The target was a phasin domain-containing protein from an unclassified Bradyrhizobium.

Target sequence: MSDVSQRSAATDEPLATDAASQLVKANKYAFSLWVSSQNVLLDEMMFAGNEILVRAVEETRIFNEFLVKLAEAHSVKDLGTIYQECTRHQLDFVRRDTERLLKHSDRVIHNTAKLVETWRLN

Starting minibinder sequence: QARLGFLAVWGAVGTIIAIYNSDDGDDDSERLAEELFRRLKRAAREMIPPVRRLLRELERAARNN

A model of the two together, with the target as the first chain:
Amino acid sequence: MSDVSQRSAATDEPLATDAASQLVKANKYAFSLWVSSQNVLLDEMMFAGNEILVRAVEETRIFNEFLVKLAEAHSVKDLGTIYQECTRHQLDFVRRDTERLLKHSDRVIHNTAKLVETWRLN
Amino acid sequence: QARLGFLAVWGAVGTIIAIYNSDDGDDDSERLAEELFRRLKRAAREMIPPVRRLLRELERAARNN
Repeated sequence: MSDVSQRSAATDEPLATDAASQLVKANKYAFSLWVSSQNVLLDEMMFAGNEILVRAVEETRIFNEFLVKLAEAHSVKDLGTIYQECTRHQLDFVRRDTERLLKHSDRVIHNTAKLVETWRLN
Repeated sequence: QARLGFLAVWGAVGTIIAIYNSDDGDDDSERLAEELFRRLKRAAREMIPPVRRLLRELERAARNN
């Protein structure tokens, strides 16, 4: 945030060769940062994707059982029992989600902090 | 998408129970609740084959991951 960023143009002509060299370095660093960012994002997506997939299997299985019980229910009173079982599963699901989200957020925060430090040091 | 279907059905069941139990056991409320119940049962039967198919696809995907 110094005065250097406010300066308009260099007064000397030799900077053209240095500018080309600086552009090559900047592109190489930008590409490296891009690749590193993609690797971090991919790791987080693979971890989150596996949890989402396992959760989708559980929810779909519970949904199928719920539908079967609904189709076999004889009266509106039977719905009360089915509803309570489904609600219990949903509350347990939310509790597990919250625990996993807290652990995931901790990892994301640490990985993001490392990436920001790398970016800042450049 | 299975989540949206599940929430919709779960909400519908809760709504039917609430109508059925609304404060007075009104005959009109019980009749409405029973009609909605019949419609829900029909919808549930129609949803089982595609949901079971989805479950198998998801189980296969989870094994490969």

Every structure and binding outcome described here came from computation, not from experiment.

## Round 1: Arg3Ile

With Arg3Ile, the predicted interaction was essentially undisturbed, and the starting design remained the parent, meaning the best design so far. Binder Arg3 had formed a salt bridge with target Glu59. Isoleucine gave that up and rested against target Trp34, while binder Leu7 reached target Phe31 and Trp34. The new hydrophobic contact may have offset the lost charge pair.

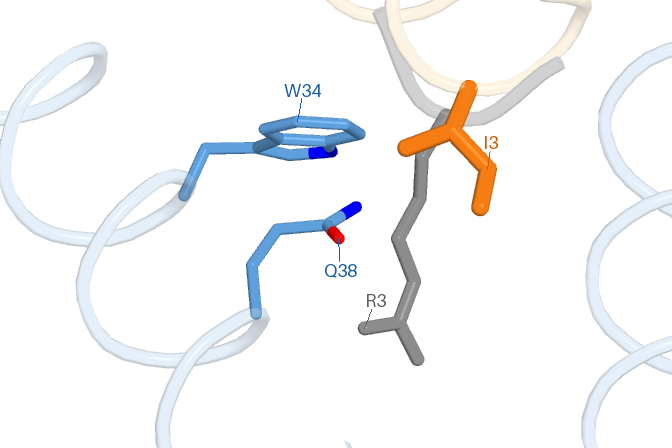
Arg3Ile near target Trp34 and Gln38, with the old binder laid onto the new pose, the old side chain gray, the new one orange and target residues blue. The close-ups each come from a single predicted structure, whose polar contacts are dashed; the text goes by what most predictions agree on, which may be fewer bonds.

## Round 2: Leu58Val

It seemed that Leu58Val left predicted affinity about where it was, so the parent was kept. In the binder's second helix, leucine had lain against target Ala56. Valine held that contact and added target Val57, suggesting that a smaller hydrophobic side chain could serve here too.

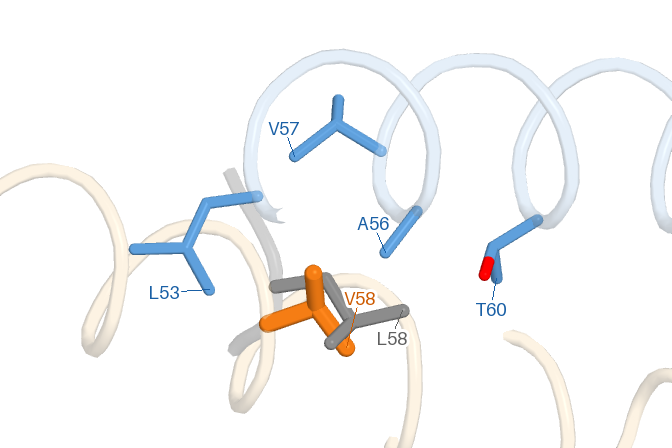
Leu58Val beside target Leu53, Ala56, Val57 and Thr60.

## Round 3: Trp10Leu

As I read the prediction, Trp10Leu was a non-event for binding, and it was not carried forward. Trp10, in the binder's first helix, had contacted target Tyr83, Cys86, Thr87 and Gln90, with a hydrogen bond to Thr87. Leucine met only target Phe66 and Tyr83. Apparently neither the large ring nor its hydrogen bond was indispensable.

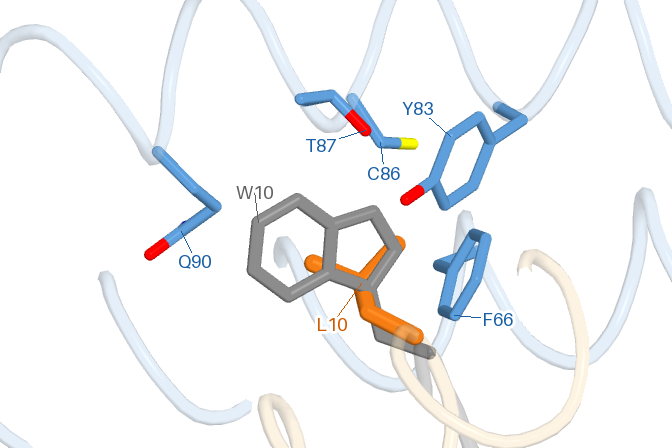
Trp10Leu, with the old binder overlaid on the new pose, among target Phe66, Tyr83, Cys86, Thr87 and Gln90.

## Round 4: Gly5Ser and Phe37Leu

Due to Gly5Ser and Phe37Leu, the modelled interaction was reinforced, and this design became the parent. In the binder's first helix, serine settled against target Phe63, which glycine had only grazed. In the second, leucine kept phenylalanine's contacts with target Ser75, Val76 and Leu79 but dropped Ala73 and His74. Binder Arg45 also gained a hydrogen bond to the backbone of target Ala71. Either replacement, or both, could have produced the gain.

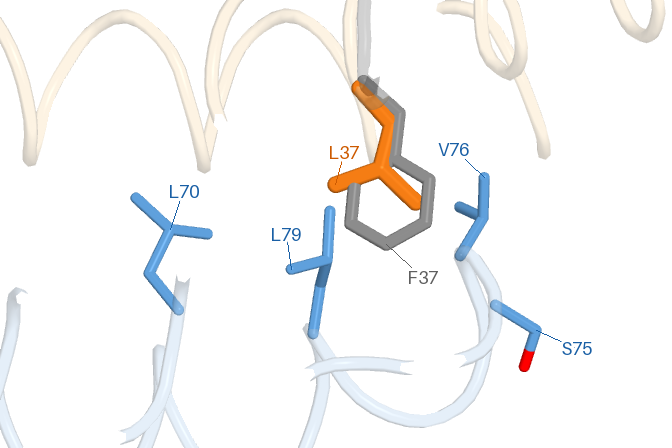
Phe37Leu, with the old binder overlaid on the new pose, near target Leu70, Ser75, Val76 and Leu79.

## Round 5: Ala62Gln

Ala62Gln appeared to leave computed affinity higher, and it was carried into the new parent. Near the end of the binder's second helix, alanine had scarcely reached target Asn50, Leu53 and Val57. Glutamine lay against Leu53 and Val57, probably because its methylene groups could span the gap to these hydrophobic side chains. Distant contacts shifted too, with binder Tyr20 meeting target Lys77.

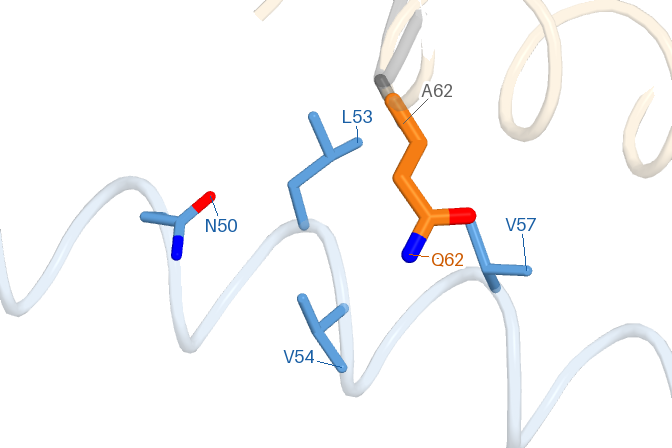
Ala62Gln facing target Asn50, Leu53, Val54 and Val57.

## Round 6: Glu34Trp and Val51Leu

To my eye, Glu34Trp with Val51Leu was a loss for predicted binding, and the parent stood. Both sat in the binder's second helix. Position 34 exchanged target Val76 for Ser75, while position 51 kept target Phe63 and Asn64 but exchanged Leu67 for Thr60. Each thus traded a hydrophobic partner for a more polar one, a plausible cost that could not be assigned to either alone.

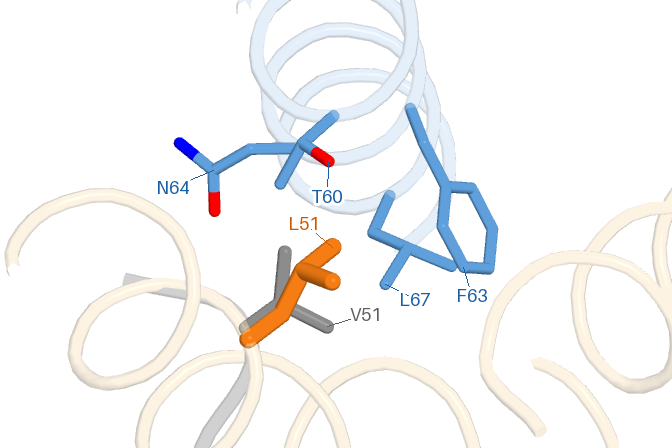
Val51Leu among target Thr60, Phe63, Asn64 and Leu67.

## Round 7: Glu34Asp and Lys41Ile

Owing to Glu34Asp and Lys41Ile, the predicted interaction was undermined, and neither was kept. The shorter aspartate hardly reached target Val76. Further along the binder's second helix, isoleucine touched target Ala71 and Ala73 but could not reproduce lysine's hydrogen bond to the Ala73 backbone. Lost reach, the lost bond or both may have mattered.

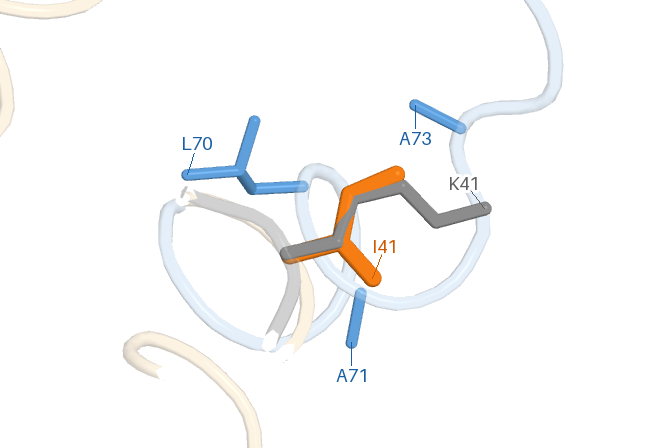
Lys41Ile beside target Leu70, Ala71 and Ala73.

## Round 8: Leu37Ala

It seemed that Leu37Ala left expected affinity lower, so leucine stayed. Binder Leu37 had nestled against target Ser75, Val76 and Leu79, whereas alanine only brushed the latter two. Binder Ile16 also lost target Leu79, and binder Leu40 lost target Leu70. A methyl group was probably too small for a patch that both leucine and phenylalanine had covered.

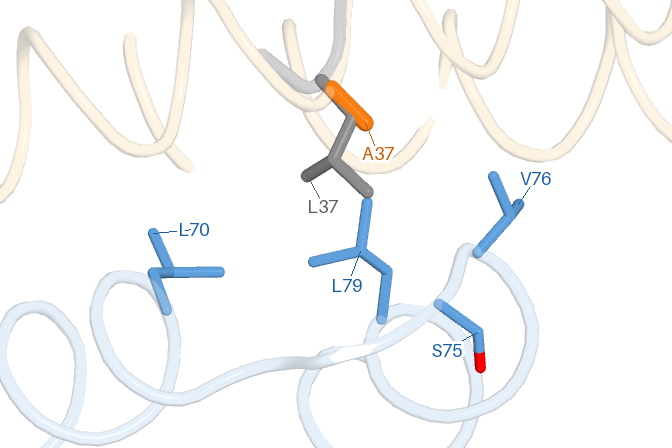
Leu37Ala near target Leu70, Ser75, Val76 and Leu79.

## Round 9: Tyr20Asp

The way I saw it, Tyr20Asp was a setback for modelled binding, and it was discarded. From the binder's first helix, tyrosine had spanned target Val76 and Lys77, but aspartate retained only Val76. Although a carboxylate might seem a good partner for lysine, no salt bridge appeared. The broad ring probably suited this surface better.

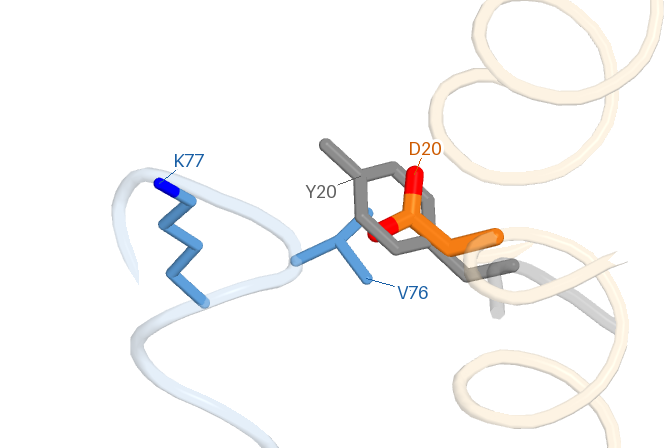
Tyr20Asp next to target Val76 and Lys77.

## Round 10: Arg3Met and Leu40Tyr

Due to Arg3Met and Leu40Tyr, the computed interaction was severely undermined, and the parent was retained. Binder Arg3 had paired with target Glu59, and Leu40, in the binder's second helix, had contacted target Leu70. The variant could not be placed reliably on the target, so contacts offered no explanation. Since position 3 had tolerated isoleucine, crowding by tyrosine was the likelier cause, though it was not tested alone.

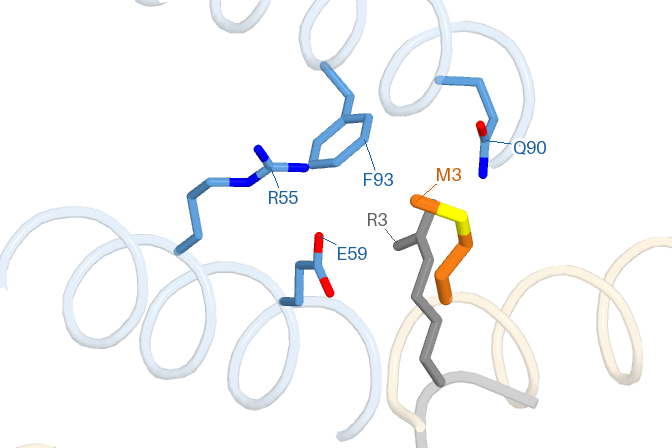
Arg3Met with target Arg55, Glu59, Gln90 and Phe93.

## Round 11: Leu55Trp

Leu55Trp appeared to leave predicted affinity much as before, and the parent did not change. In the binder's second helix, tryptophan preserved leucine's contacts with target Thr60 and Arg61 and added Asn64. However, binder Glu59 lost its salt bridge to target Arg61, which may have cancelled any benefit from the larger ring.

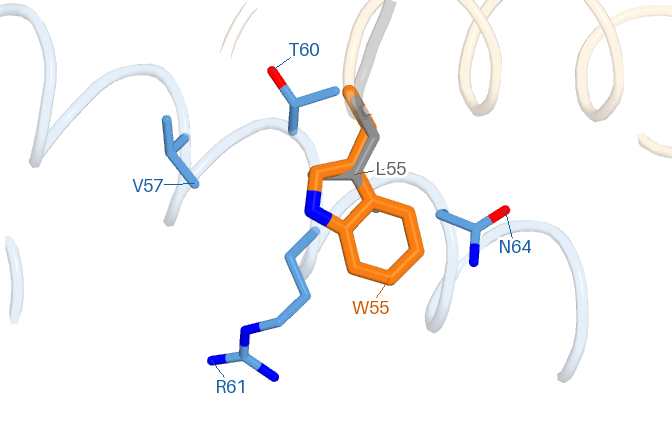
Leu55Trp alongside target Val57, Thr60, Arg61 and Asn64.

## Round 12: Arg3Gln and Asn65His

On my reading, Arg3Gln with Asn65His made little difference to predicted binding, and neither was adopted. Gln3 on the binder had no stable partner, losing both the attraction to target Glu59 and the nearby like charge of target Arg55. At the binder's tail, histidine replaced a hydrogen bond to target Asn50 with packing against Asn50 and Leu53. Both exchanges may have been roughly even.

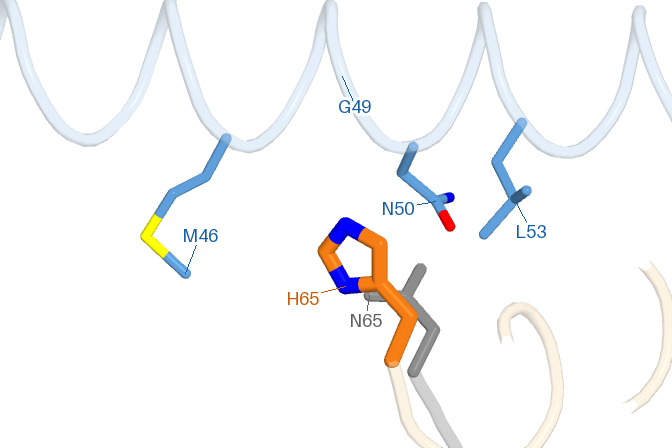
Asn65His near target Met46, Gly49, Asn50 and Leu53.

## Round 13: Phe6Leu and Trp10Phe

With Phe6Leu and Trp10Phe, the modelled interaction was greatly weakened, and both were dropped. In the binder's first helix, Phe6 had contacted target Glu59, Ile62, Phe63, Phe66 and Cys86; leucine kept only Phe63. Binder Phe10 held target Tyr83 and Cys86 but lost Gln90 and the Thr87 hydrogen bond. The salt bridge from binder Arg3 also disappeared. Because position 10 had accepted leucine, I suspected position 6, although shrinking both together could have been responsible.

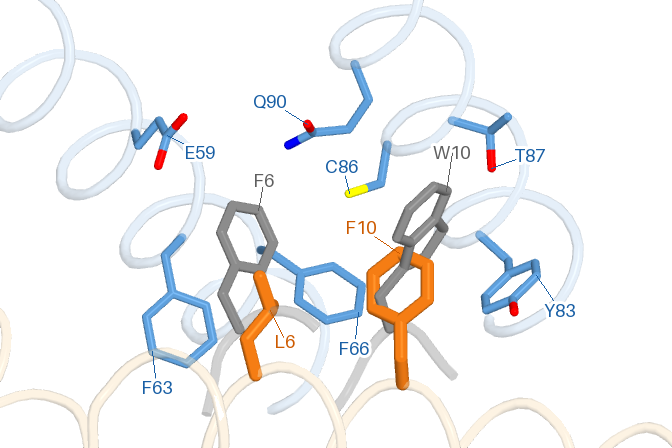
Trp10Phe and Phe6Leu among target residues including Phe63, Phe66, Tyr83, Cys86 and Thr87.

## Round 14: Gln62Trp

It seemed that Gln62Trp left computed affinity far lower, so glutamine remained. Tryptophan kept target Leu53 and gained Asn50 and Val54 but lost Val57. The rigid ring may have fitted poorly where flexible glutamine had reached Val57, although the contacts alone did not explain so large a drop.

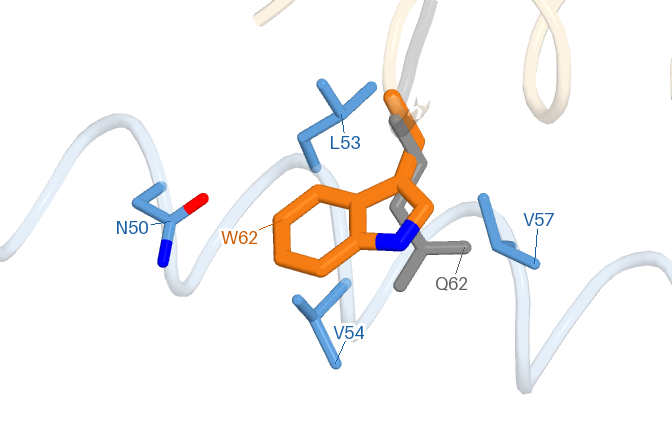
Gln62Trp facing target Asn50, Leu53, Val54 and Val57.

## Round 15: Gln1Ser and Trp10Tyr

The way I saw it, Gln1Ser with Trp10Tyr was a gain for predicted binding, and both entered the parent. The binder's first residue had no lasting target contact before or after. Tyrosine lay against target Tyr83 and Cys86 and preserved the hydrogen bond to Thr87, while binder Phe6 picked up target Gln90. A smaller ring that still offered a hydrogen bond may have fitted better, but its effect was not separated from that of Gln1Ser.

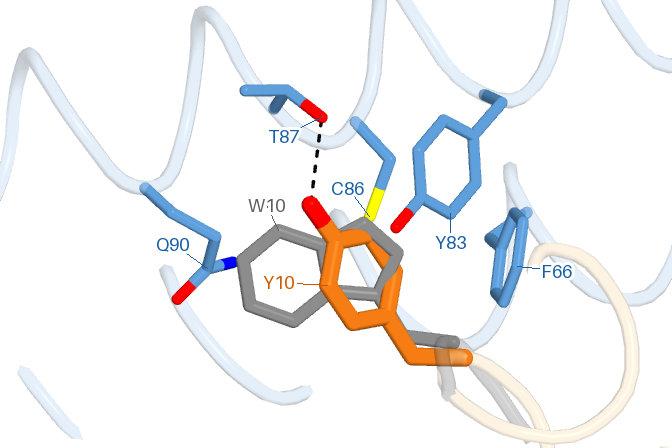
Trp10Tyr among target Phe66, Tyr83, Cys86, Thr87 and Gln90.

## Round 16: Phe6Lys and Gln62Ala

Due to Phe6Lys and Gln62Ala, the predicted interaction was undermined, and the parent was kept. Lysine formed a salt bridge with target Glu59 and still touched Phe63, but surrendered Phe66, Cys86 and Gln90. Alanine only skimmed target Leu53 and Val57, reversing the replacement from round 5. The new charge pair apparently could not make up for the packing lost across the two sites.

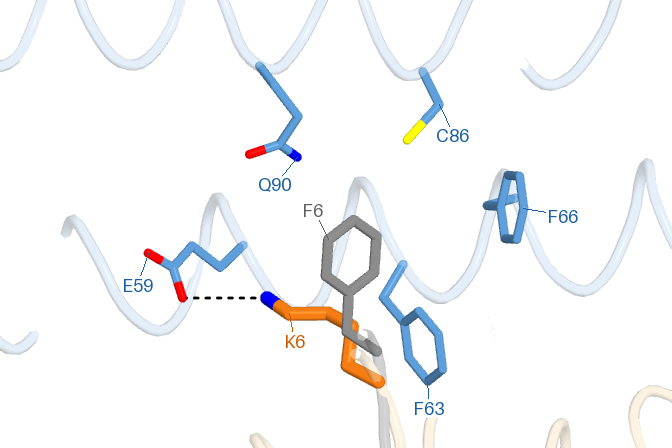
Phe6Lys near target Glu59, Phe63, Phe66, Cys86 and Gln90.

## What the predictions favored

The best design came from round 15 and carried Gln1Ser, Gly5Ser, Trp10Tyr, Phe37Leu and Ala62Gln. Its interface was modelled with confidence, and its predicted binding was far better than that of the starting design.

Final sequence: SARLSFLAVYGAVGTIIAIYNSDDGDDDSERLAEELLRRLKRAAREMIPPVRRLLRELERAQRNN

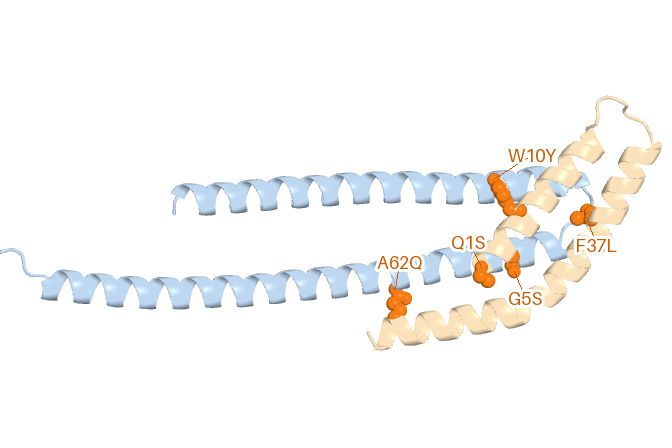
The final complex, with the target pale blue, the binder pale orange and side chains that differed from the start as orange spheres.

On the binder's first helix, the predictions favored aromatic side chains: Phe6 against target Phe63, Phe66 and Cys86, and Tyr20 across target Val76 and Lys77. Binder position 10 tolerated leucine, but the best design used tyrosine, hydrogen-bonded to target Thr87.

On the second helix, they favored a substantial hydrophobic side chain such as leucine at 37, covering target Val76 and Leu79, and flexible glutamine at 62, reaching target Leu53 and Val57. Paired replacements gave less direct support for keeping binder Glu34, Leu40, Lys41 and Val51, as they did for Phe6. Binder positions 3, 55, 58 and 65 accepted some change without benefit.

The clearest things to avoid were alanine at binder position 37, aspartate at 20, and either alanine or, especially, tryptophan at 62. The predictions favored side chains sized to the target's hydrophobic patches, and extra bulk or a new salt bridge did not guarantee a gain.